The starting design is an 81-residue minibinder that lays its first helix across a largely helical surface of an acetyltransferase from Raoultella.

The target sequence is MKAANTFFCHPSQLPTVRAIIGDAVLEIISRGAPVGAAGLLALLKSPGARKNWSDEGPLLQIAIDALEESLSIDFKKI

The starting binder sequence is SSEERLRRIANPFLIILGAYVEYGVPNKVIIEFAKKSLRAFKEIDEKIYRELIEEMKRIFEENIDSPEELEELIREVEAVN

This is the structural model for those sequences.
């Protein structure tokens, strides 16, 4: 269990959060598109993702939050 | 503490990297993402930067079976300037 990853979710939730992102990665790869946070966010925010992960809504939101955080941090202002 | 805040900020990057490595994202994309993240933290805090390298290496070791691929990924994150 990786201590650095516990800040965003309980360690027991981490495999599912990674699977949510991973499913979006596989979809982008199957379409022949480049993998990147913006494309992943578009998929995860889509109605299809909400339906696909309906039993894991809070974890889907954690995956979305992680991707948004990775795009929005201005390290020079920290 | 500021160290705890920086670790909290680093955690999303580790979550994303783990997903990329586990789910077969091309190594070029993995390397680019890892290096961008490392360069950002190198300018902020040397201790957190070094810890991030070690966490990335653990992610690679846990998910990469090919010794050649593993060595390449480790070499790349250790060579960040």
């Amino acid at each position: 269990m990786k201590a650095a990853n516990t800040f965003f979710c309980h360690p027991s939730q981490l495999p599912t959060v990674r699977a949510i992102i991973g499913d979006a990665v596989l979809e982008i790869i199957s379409r022949g598109a480049p993998v990147g946070a913006a494309g992943l966010l578009a998929l995860l925010k889509s109605p299809g993702a909400r339906k696909n992960w309906s039993d894991e809504g809070p974890l889907l939101q954690i995956a979305i939050d992680a991707l948004e955080e990775s795009l929005s941090i201005d390290f020079k202002k920290i | 503490s500021s160290e705890e805040r920086l670790r909290r900020i680093a955690n999303p990057f580790l979550i994303i990297l783990g997903a990329y490595v586990e789910y077969g994202v091309p190594n070029k994309v993995i390397i680019e993402f890892a290096k961008k993240s490392l360069r950002a933290f190198k300018e902020i805090d040397e201790k957190i930067y070094r810890e991030l390298i070690e966490e990335m290496k653990r992610i690679f070791e846990e998910n990469i079976d090919s010794p050649e691929e593993l060595e390449e990924l480790i070499r790349e994150v250790e060579a960040v300037n």

Along that helix, binder Pro12, Ile15, Ile16, Ala19 and Tyr20 meet a mostly nonpolar strip that includes target Phe8, Leu14, Ile21, Val25, Ala66 and Leu67. The following loop and second helix add contacts with target Val35 and Phe75. All structures and binding outcomes described here are computed predictions, with no experimental measurement behind them. Each round edits the parent sequence, meaning the best design so far, and is judged against it.

Round 1 makes I15N, replacing a first-helix isoleucine that rests against target Phe8 and Leu14. The variant is predicted to bind far less strongly, and it is dropped. It cannot be placed reliably on the target, plausibly because a polar amide is a poor partner for two hydrophobic side chains.

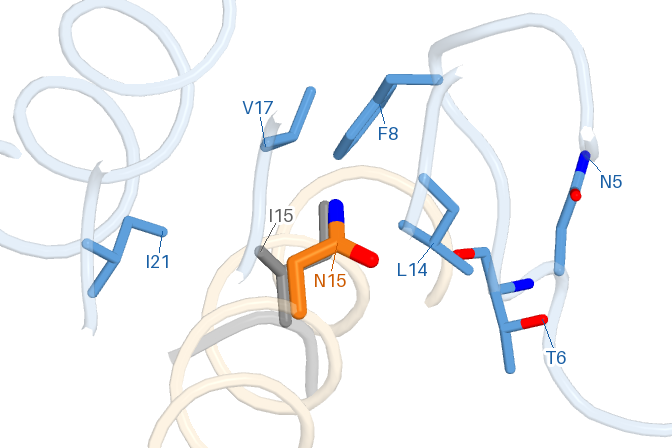
The I15N edit, with the old side chain in gray, the new one in orange, and target residues including Phe8 and Leu14 in blue. Each close-up shows one of several predicted models, with close polar atoms joined by dashes; the description keeps to bonds found in a majority of the models.

Round 2 tests L6R+Y23F in the first helix. Binder Leu6 has no lasting target contact, while Tyr23 lies over target Ala19, Gly22 and Leu26. One would expect this variant to bind about as tightly as the parent sequence, which is retained. Phe23 meets the same residues, suggesting that the ring matters more here than its hydroxyl, and Arg6 stays out of the interface.

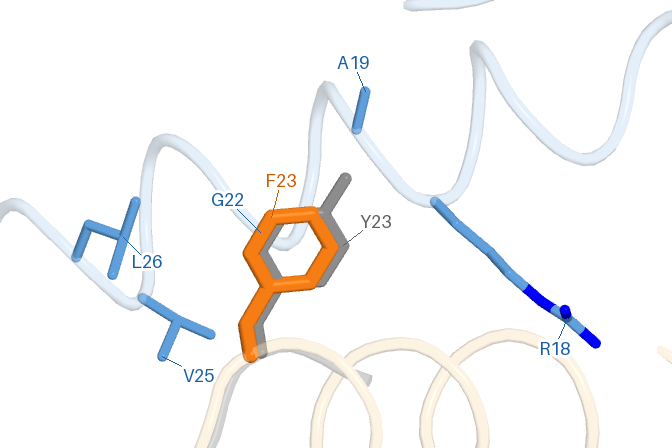
The Y23F edit beside target Ala19, Gly22 and Leu26.

In round 3, Y20F removes the hydroxyl from a first-helix tyrosine seated among target Val25, Val35 and Leu40. Modeling suggests that the edit loosens binding, so it is not kept. No dependable arrangement of the complex emerges, and the contacts leave unexplained why these nonpolar neighbors would prefer tyrosine.

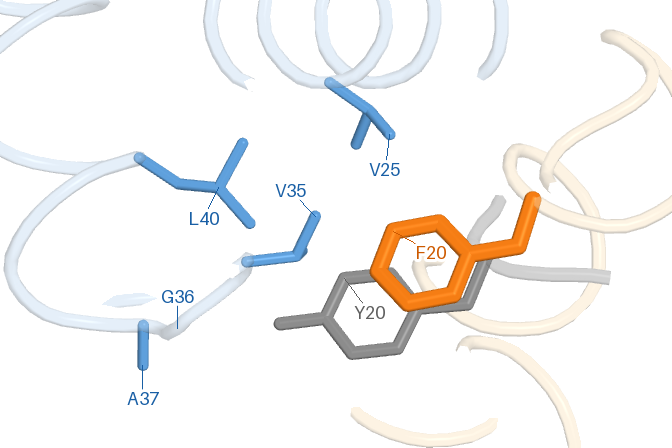
The Y20F edit with target Val25, Val35 and Leu40.

Round 4 introduces A19W where the binder's first helix meets target Arg18 and Ile21. The predicted effect on binding is strongly unfavorable, and alanine stays. The variant finds no convincing position on the target. The helices probably approach closely enough here to admit a methyl group but not an indole ring.

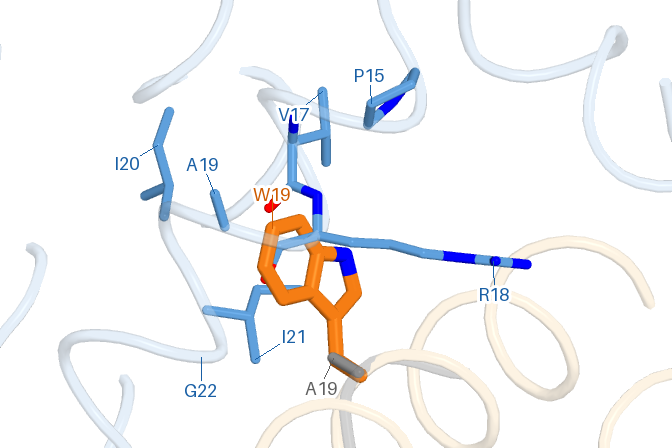
The A19W variant laid onto the earlier design's pose, near target Arg18, Ile21 and Gly22.

Round 5 places V25W in the loop after the first helix, where the binder's valine touches target Val25 and Val35. The edit is predicted to weaken binding greatly and is discarded. The bound geometry becomes uncertain, perhaps because tryptophan is too bulky for the space between loop and target.

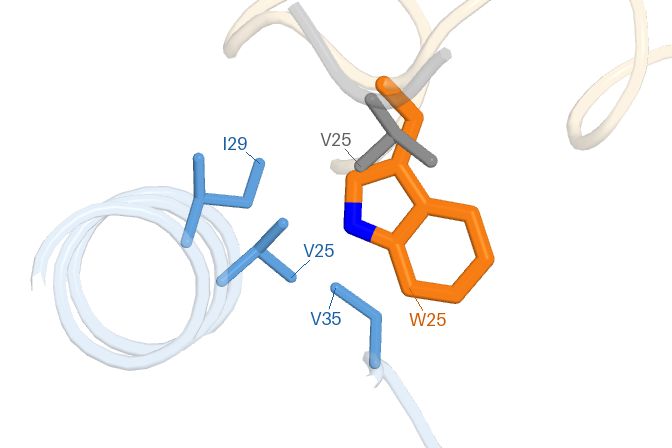
The V25W edit near target Val25, Ile29 and Val35.

Round 6 makes Y23L, exchanging the binder ring that covers target Ala19, Gly22 and Leu26 for a branched chain. Carrying it, the binder is expected to attach much less firmly, so tyrosine remains. No trustworthy complex is obtained. Glycine leaves a shallow patch on the target helix, which a flat ring may cover better than leucine can.

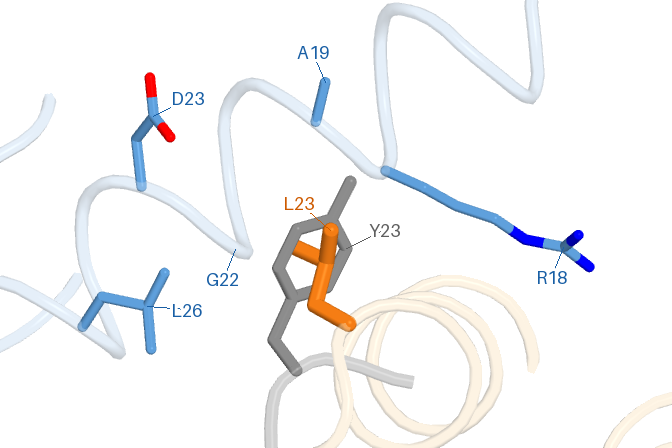
The Y23L edit opposite target Ala19, Gly22 and Leu26.

In round 7, F13Y adds a hydroxyl to a first-helix ring that contacts target Ser70, Ile73 and Phe75. The variant is predicted to bind more strongly, and it becomes the parent sequence. Tyr13 keeps target Ser70 and Ile73, leaves Phe75, and forms a hydrogen bond to the backbone of Glu69, a likely source of the gain. In the second helix, binder Phe41 picks up target Ile73 while binder Ile44 loses target Phe75.

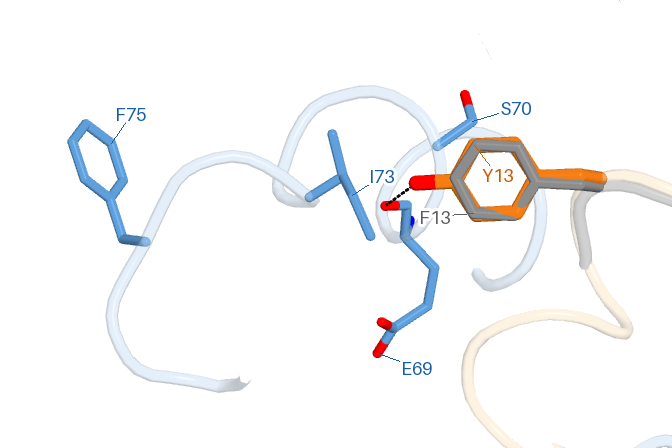
The F13Y edit with target Glu69, Ser70, Ile73 and Phe75.

Round 8 tests N11L+A19W. In the current parent sequence, first-helix Asn11 has no persistent partner, and Ala19 still faces target Arg18 and Ile21. One would expect much weaker binding from this variant, which is set aside. Its placement is unresolved, as with A19W alone, so the tryptophan could account for the loss and little is learned about Leu11.

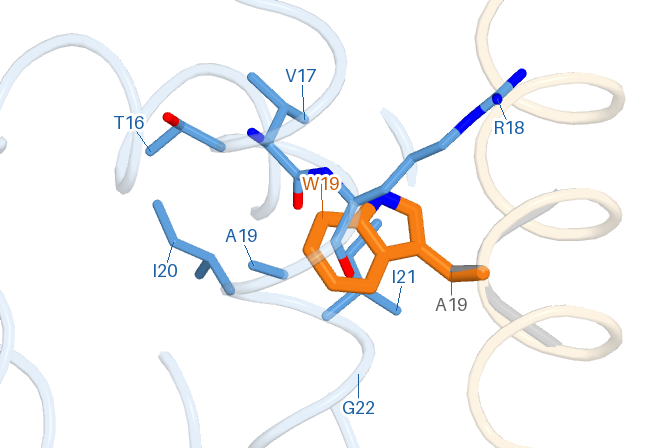
The A19W edit, with the variant superposed on the earlier design's pose, beside target Arg18 and Ile21.

Round 9 brings I15V+G24A. Binder Ile15 contacts target Leu14, and Gly24 in the binder's loop just grazes target Ile29. The calculation suggests that the pair loosens binding severely, and neither edit is kept. There is no reliable complex to inspect. Valine may reach less far into the interface, and alanine may strain a turn suited to glycine, but the two effects cannot be separated here.

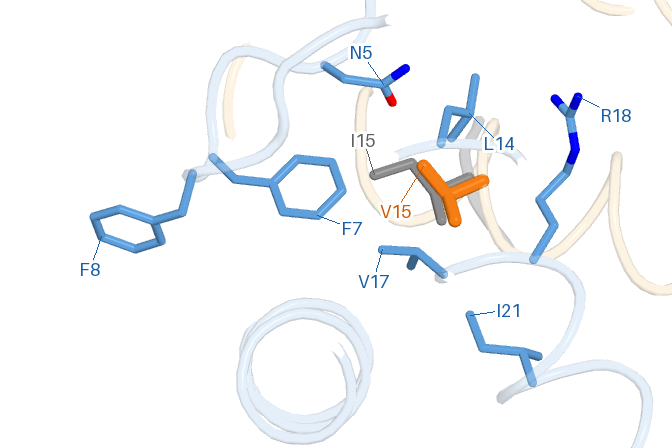
The I15V edit among target Phe8, Leu14, Val17 and Ile21.

Round 10 makes R5L+V25I. Binder Arg5, early in the first helix, makes no sustained contact, whereas binder Val25 leans on target Val25 and Val35. The computed effect is strongly unfavorable, leaving the parent sequence in place. The variant has no well-defined binding mode. Together with V25W, this hints at little spare room around the loop, although R5L may also contribute.

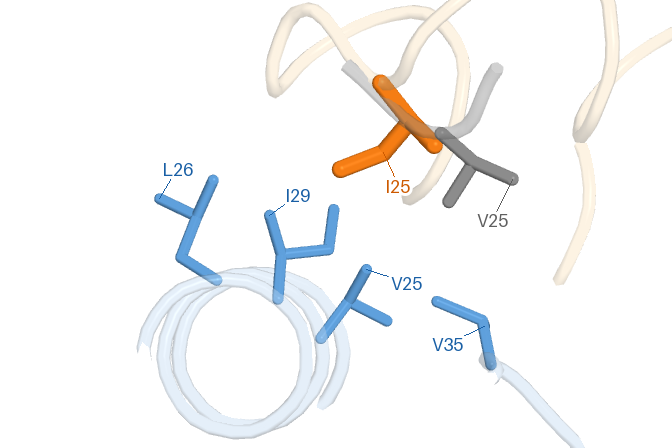
The V25I edit next to target Val25, Leu26, Ile29 and Val35.

In round 11, P12A replaces a proline within the first helix that touches target Ala66 and Glu69. The edit is predicted to strengthen binding greatly and is carried forward. Ala12 keeps both neighbors and adds target Phe8 and Ser70, while binder Arg8 gains a salt bridge to target Glu69. Alanine restores the backbone hydrogen-bond donor that proline lacks, so a more regular helix may seat itself better. Some contacts are lost, including the hydrogen bond from binder Tyr13, which shows that an earlier gain need not survive in its original form.

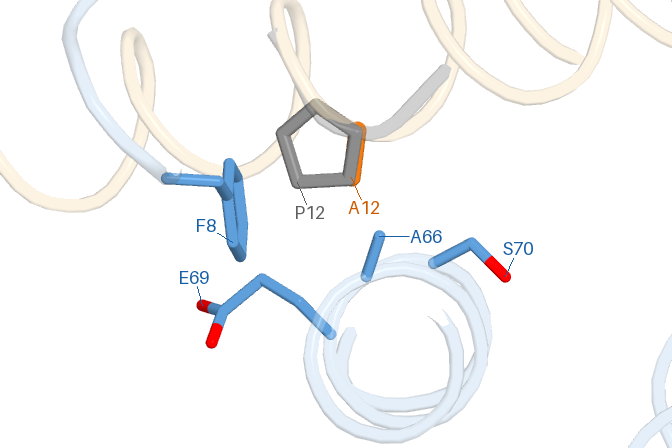
The P12A edit with target Phe8, Ala66, Glu69 and Ser70.

Round 12 applies E22Y+Y23R at the end of the first helix. Binder Glu22 only brushes target Arg18, and binder Tyr23 spans target Arg18, Ala19, Gly22 and Leu26. With both edits, the binder is expected to attach less firmly, and the pair is dropped. Tyr22 finds no stable partner, while Arg23 loses target Arg18 but forms a salt bridge with target Asp23. That charge pair apparently cannot make up for removing the ring, the glutamate, or both.

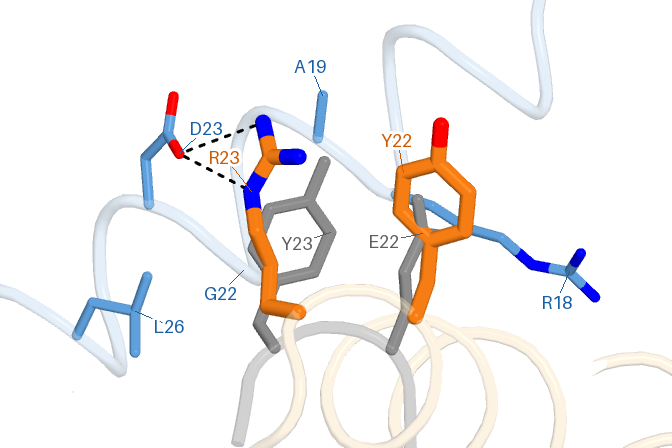
The E22Y+Y23R edits near target Arg18, Gly22, Asp23 and Leu26.

Round 13 makes Y20F in the current parent sequence, where the tyrosine still adjoins target Val25, Val35 and Leu40. The variant is predicted to bind less strongly and is not retained. Phe20 keeps the same neighbors, although binder Ala10 and Leu14 lose touch with target Met1. The hydroxyl is thus favored in two backgrounds, for a reason the local contacts do not reveal.

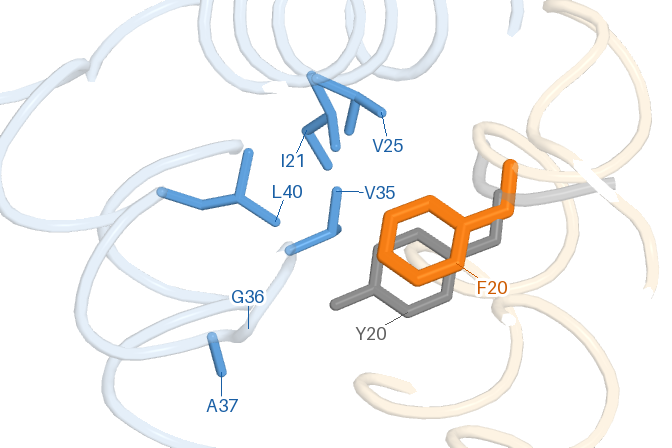
The Y20F edit amid target Val25, Val35, Gly36, Ala37 and Leu40.

Round 14 tests L14K+Y23F. Binder Leu14, in the first helix, touches target Met1, and binder Tyr23 covers target Arg18, Ala19, Gly22 and Leu26. One would expect weaker binding, so the parent sequence stands. Phe23 preserves the ring's contacts, but Lys14 has no steady partner, and binder Ala10 and Glu51 also part from target Met1. Since Y23F appears tolerated in round 2, lysine is the likelier cause, though it is not tested alone.

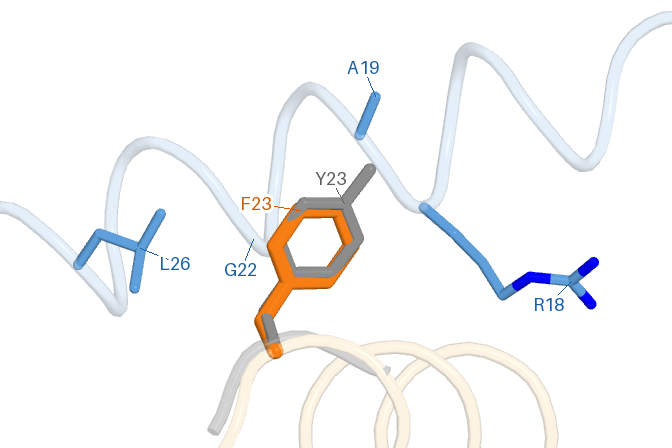
The Y23F edit over target Arg18, Ala19, Gly22 and Leu26.

Round 15 introduces F41L+N81Q, in the binder's second helix and at its C terminus. Neither old residue has a consistent target contact at this stage. The modeled complex suggests that the pair tightens binding, and both edits join the parent sequence. Leu41 only skims target Ile73, and Gln81 stays out of the interface. Elsewhere, binder Glu4 and Arg7 reach target Thr6, and binder Arg8 hydrogen-bonds to the backbone of target Asn5, while some packing with target Phe7 and Met1 disappears. The benefit may be an indirect adjustment of the first helix, and it cannot be assigned to either edit.

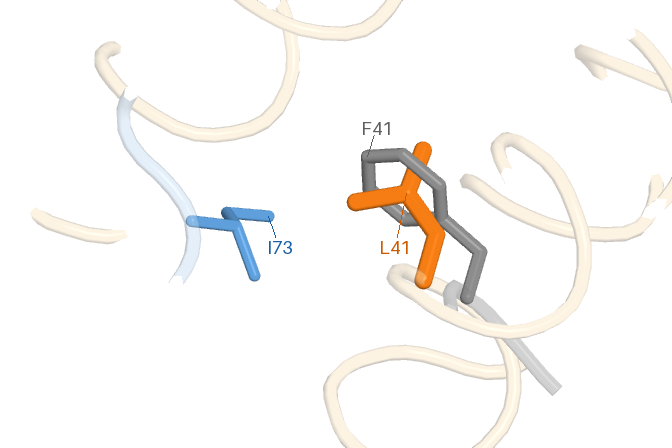
The F41L edit beside target Ile73.

In round 16, R8S shortens a first-helix arginine that hydrogen-bonds to the backbone of target Asn5 and Phe7, lies against Thr6 and Phe8, and forms a salt bridge with Glu69. The predicted effect is unfavorable, and arginine is kept. Ser8 touches target Phe7 and hydrogen-bonds to Glu69, but the salt bridge and backbone bonds are gone. Serine presumably lacks the reach and charge to hold both parts of the target as well.

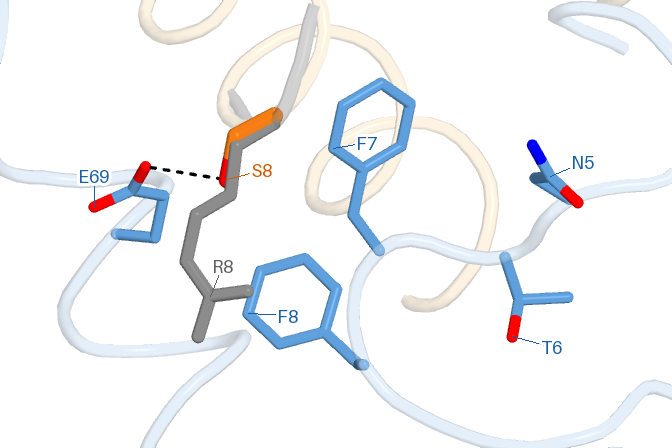
The R8S edit with target Asn5, Thr6, Phe7, Phe8 and Glu69.

Round 17 makes A12N+E32K. Binder Ala12 sits among target Phe8, Ala66, Glu69 and Ser70, while Glu32 in the binder's second helix has no regular target partner. The pair is predicted to weaken binding greatly and is rejected. Asn12 retains only target Phe8 and Ala66, Lys32 makes no lasting contact, and binder Arg8 loses its bond to the backbone of target Phe7. A larger, polar residue in a snug site is the likely problem, though the charge reversal cannot be excluded.

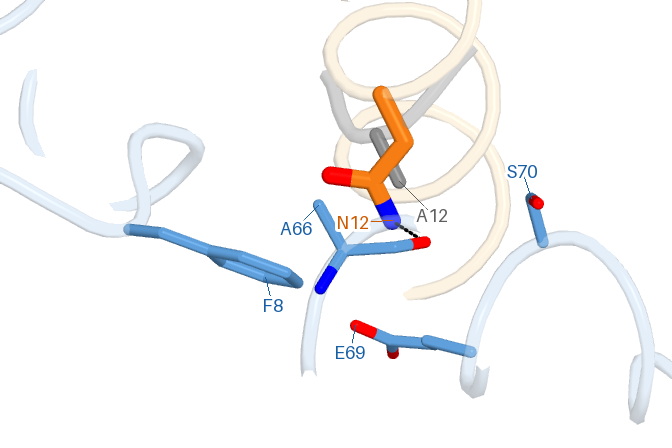
The A12N edit among target Phe8, Ala66, Glu69 and Ser70.

Round 18 tests Y23W, enlarging the binder ring that now rests on target Ala19, Gly22 and Leu26. Carrying tryptophan, the binder is expected to attach less firmly, and the edit is not adopted. Trp23 loses target Leu26, and contacts with target Asn5 and Thr6 rearrange at the far end of the helix. The larger ring may shift the whole helix, so aromatic character alone seems insufficient.

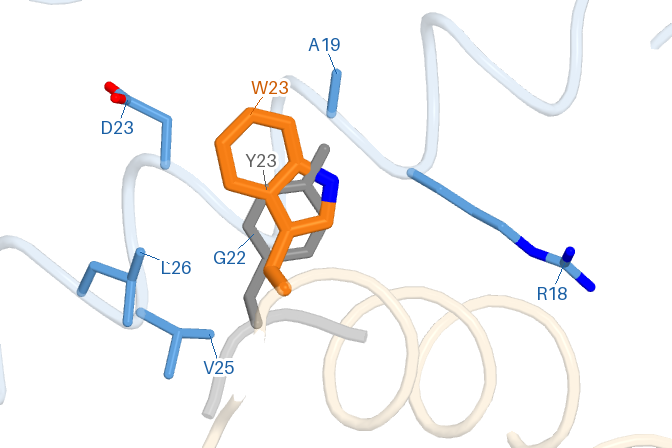
The Y23W edit facing target Ala19, Gly22 and Leu26.

Round 19 makes I15V alone, trimming a binder side chain that contacts target Phe8, Leu14 and Ala66. The variant is predicted to bind less strongly, so isoleucine stays. Val15 reaches only target Leu14, and binder Arg7 and Arg8 lose target Thr6. Together with I15N, this suggests that the position needs length as well as hydrophobicity.

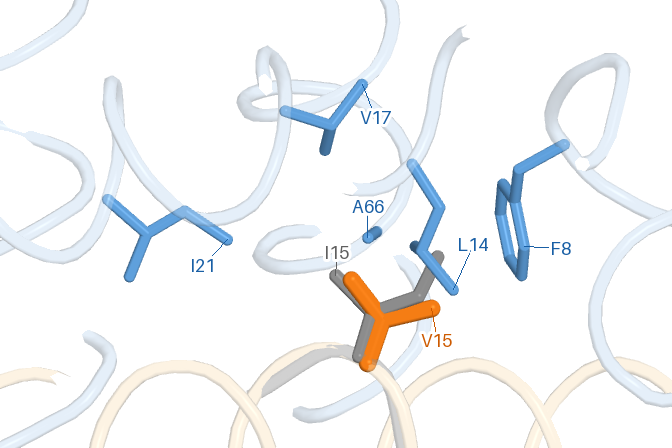
The I15V edit with target Phe8, Leu14 and Ala66.

The best design overall comes from round 15 and carries P12A+F13Y+F41L+N81Q. It is predicted to bind far better than the starting design, with a confidently modeled interface.

Its sequence is SSEERLRRIANAYLIILGAYVEYGVPNKVIIEFAKKSLRALKEIDEKIYRELIEEMKRIFEENIDSPEELEELIREVEAVQ

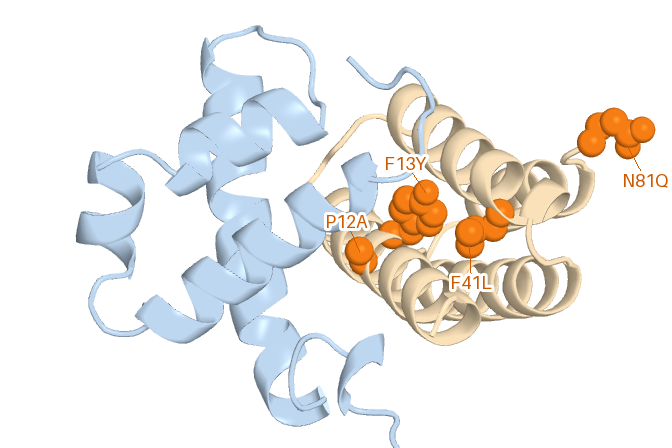
The whole final complex, with the target in pale blue, the binder in pale orange, and side chains that differ from the start as orange spheres.

For this target, the predictions favor an interface carried by the binder's first helix, uninterrupted by proline. They favor alanine at binder positions 12 and 19, where space appears tight, and a full-length isoleucine at 15 to reach target Phe8, Leu14 and Ala66. Arginine at 8 links the target's N-terminal backbone to its Glu69. Tyrosine is preferred to phenylalanine at 20, and at 13 in the background tested, while 23 suits tyrosine or possibly phenylalanine, laid over target Gly22. Binder Ile16 meets target Leu67, and binder Ala40 and Ile44 meet target Ile73, but their preferences are untested. Binder Leu41 and Gln81 are supported only as a pair.

The predictions disfavor tryptophan at binder positions 19, 23 and 25, leucine at 23, serine at 8, and a shorter or polar side chain at 15. Less certainly, because the evidence comes from paired edits, they also argue against asparagine at 12, lysine at 14, arginine at 23 and even a modest enlargement of the loop valine at 25.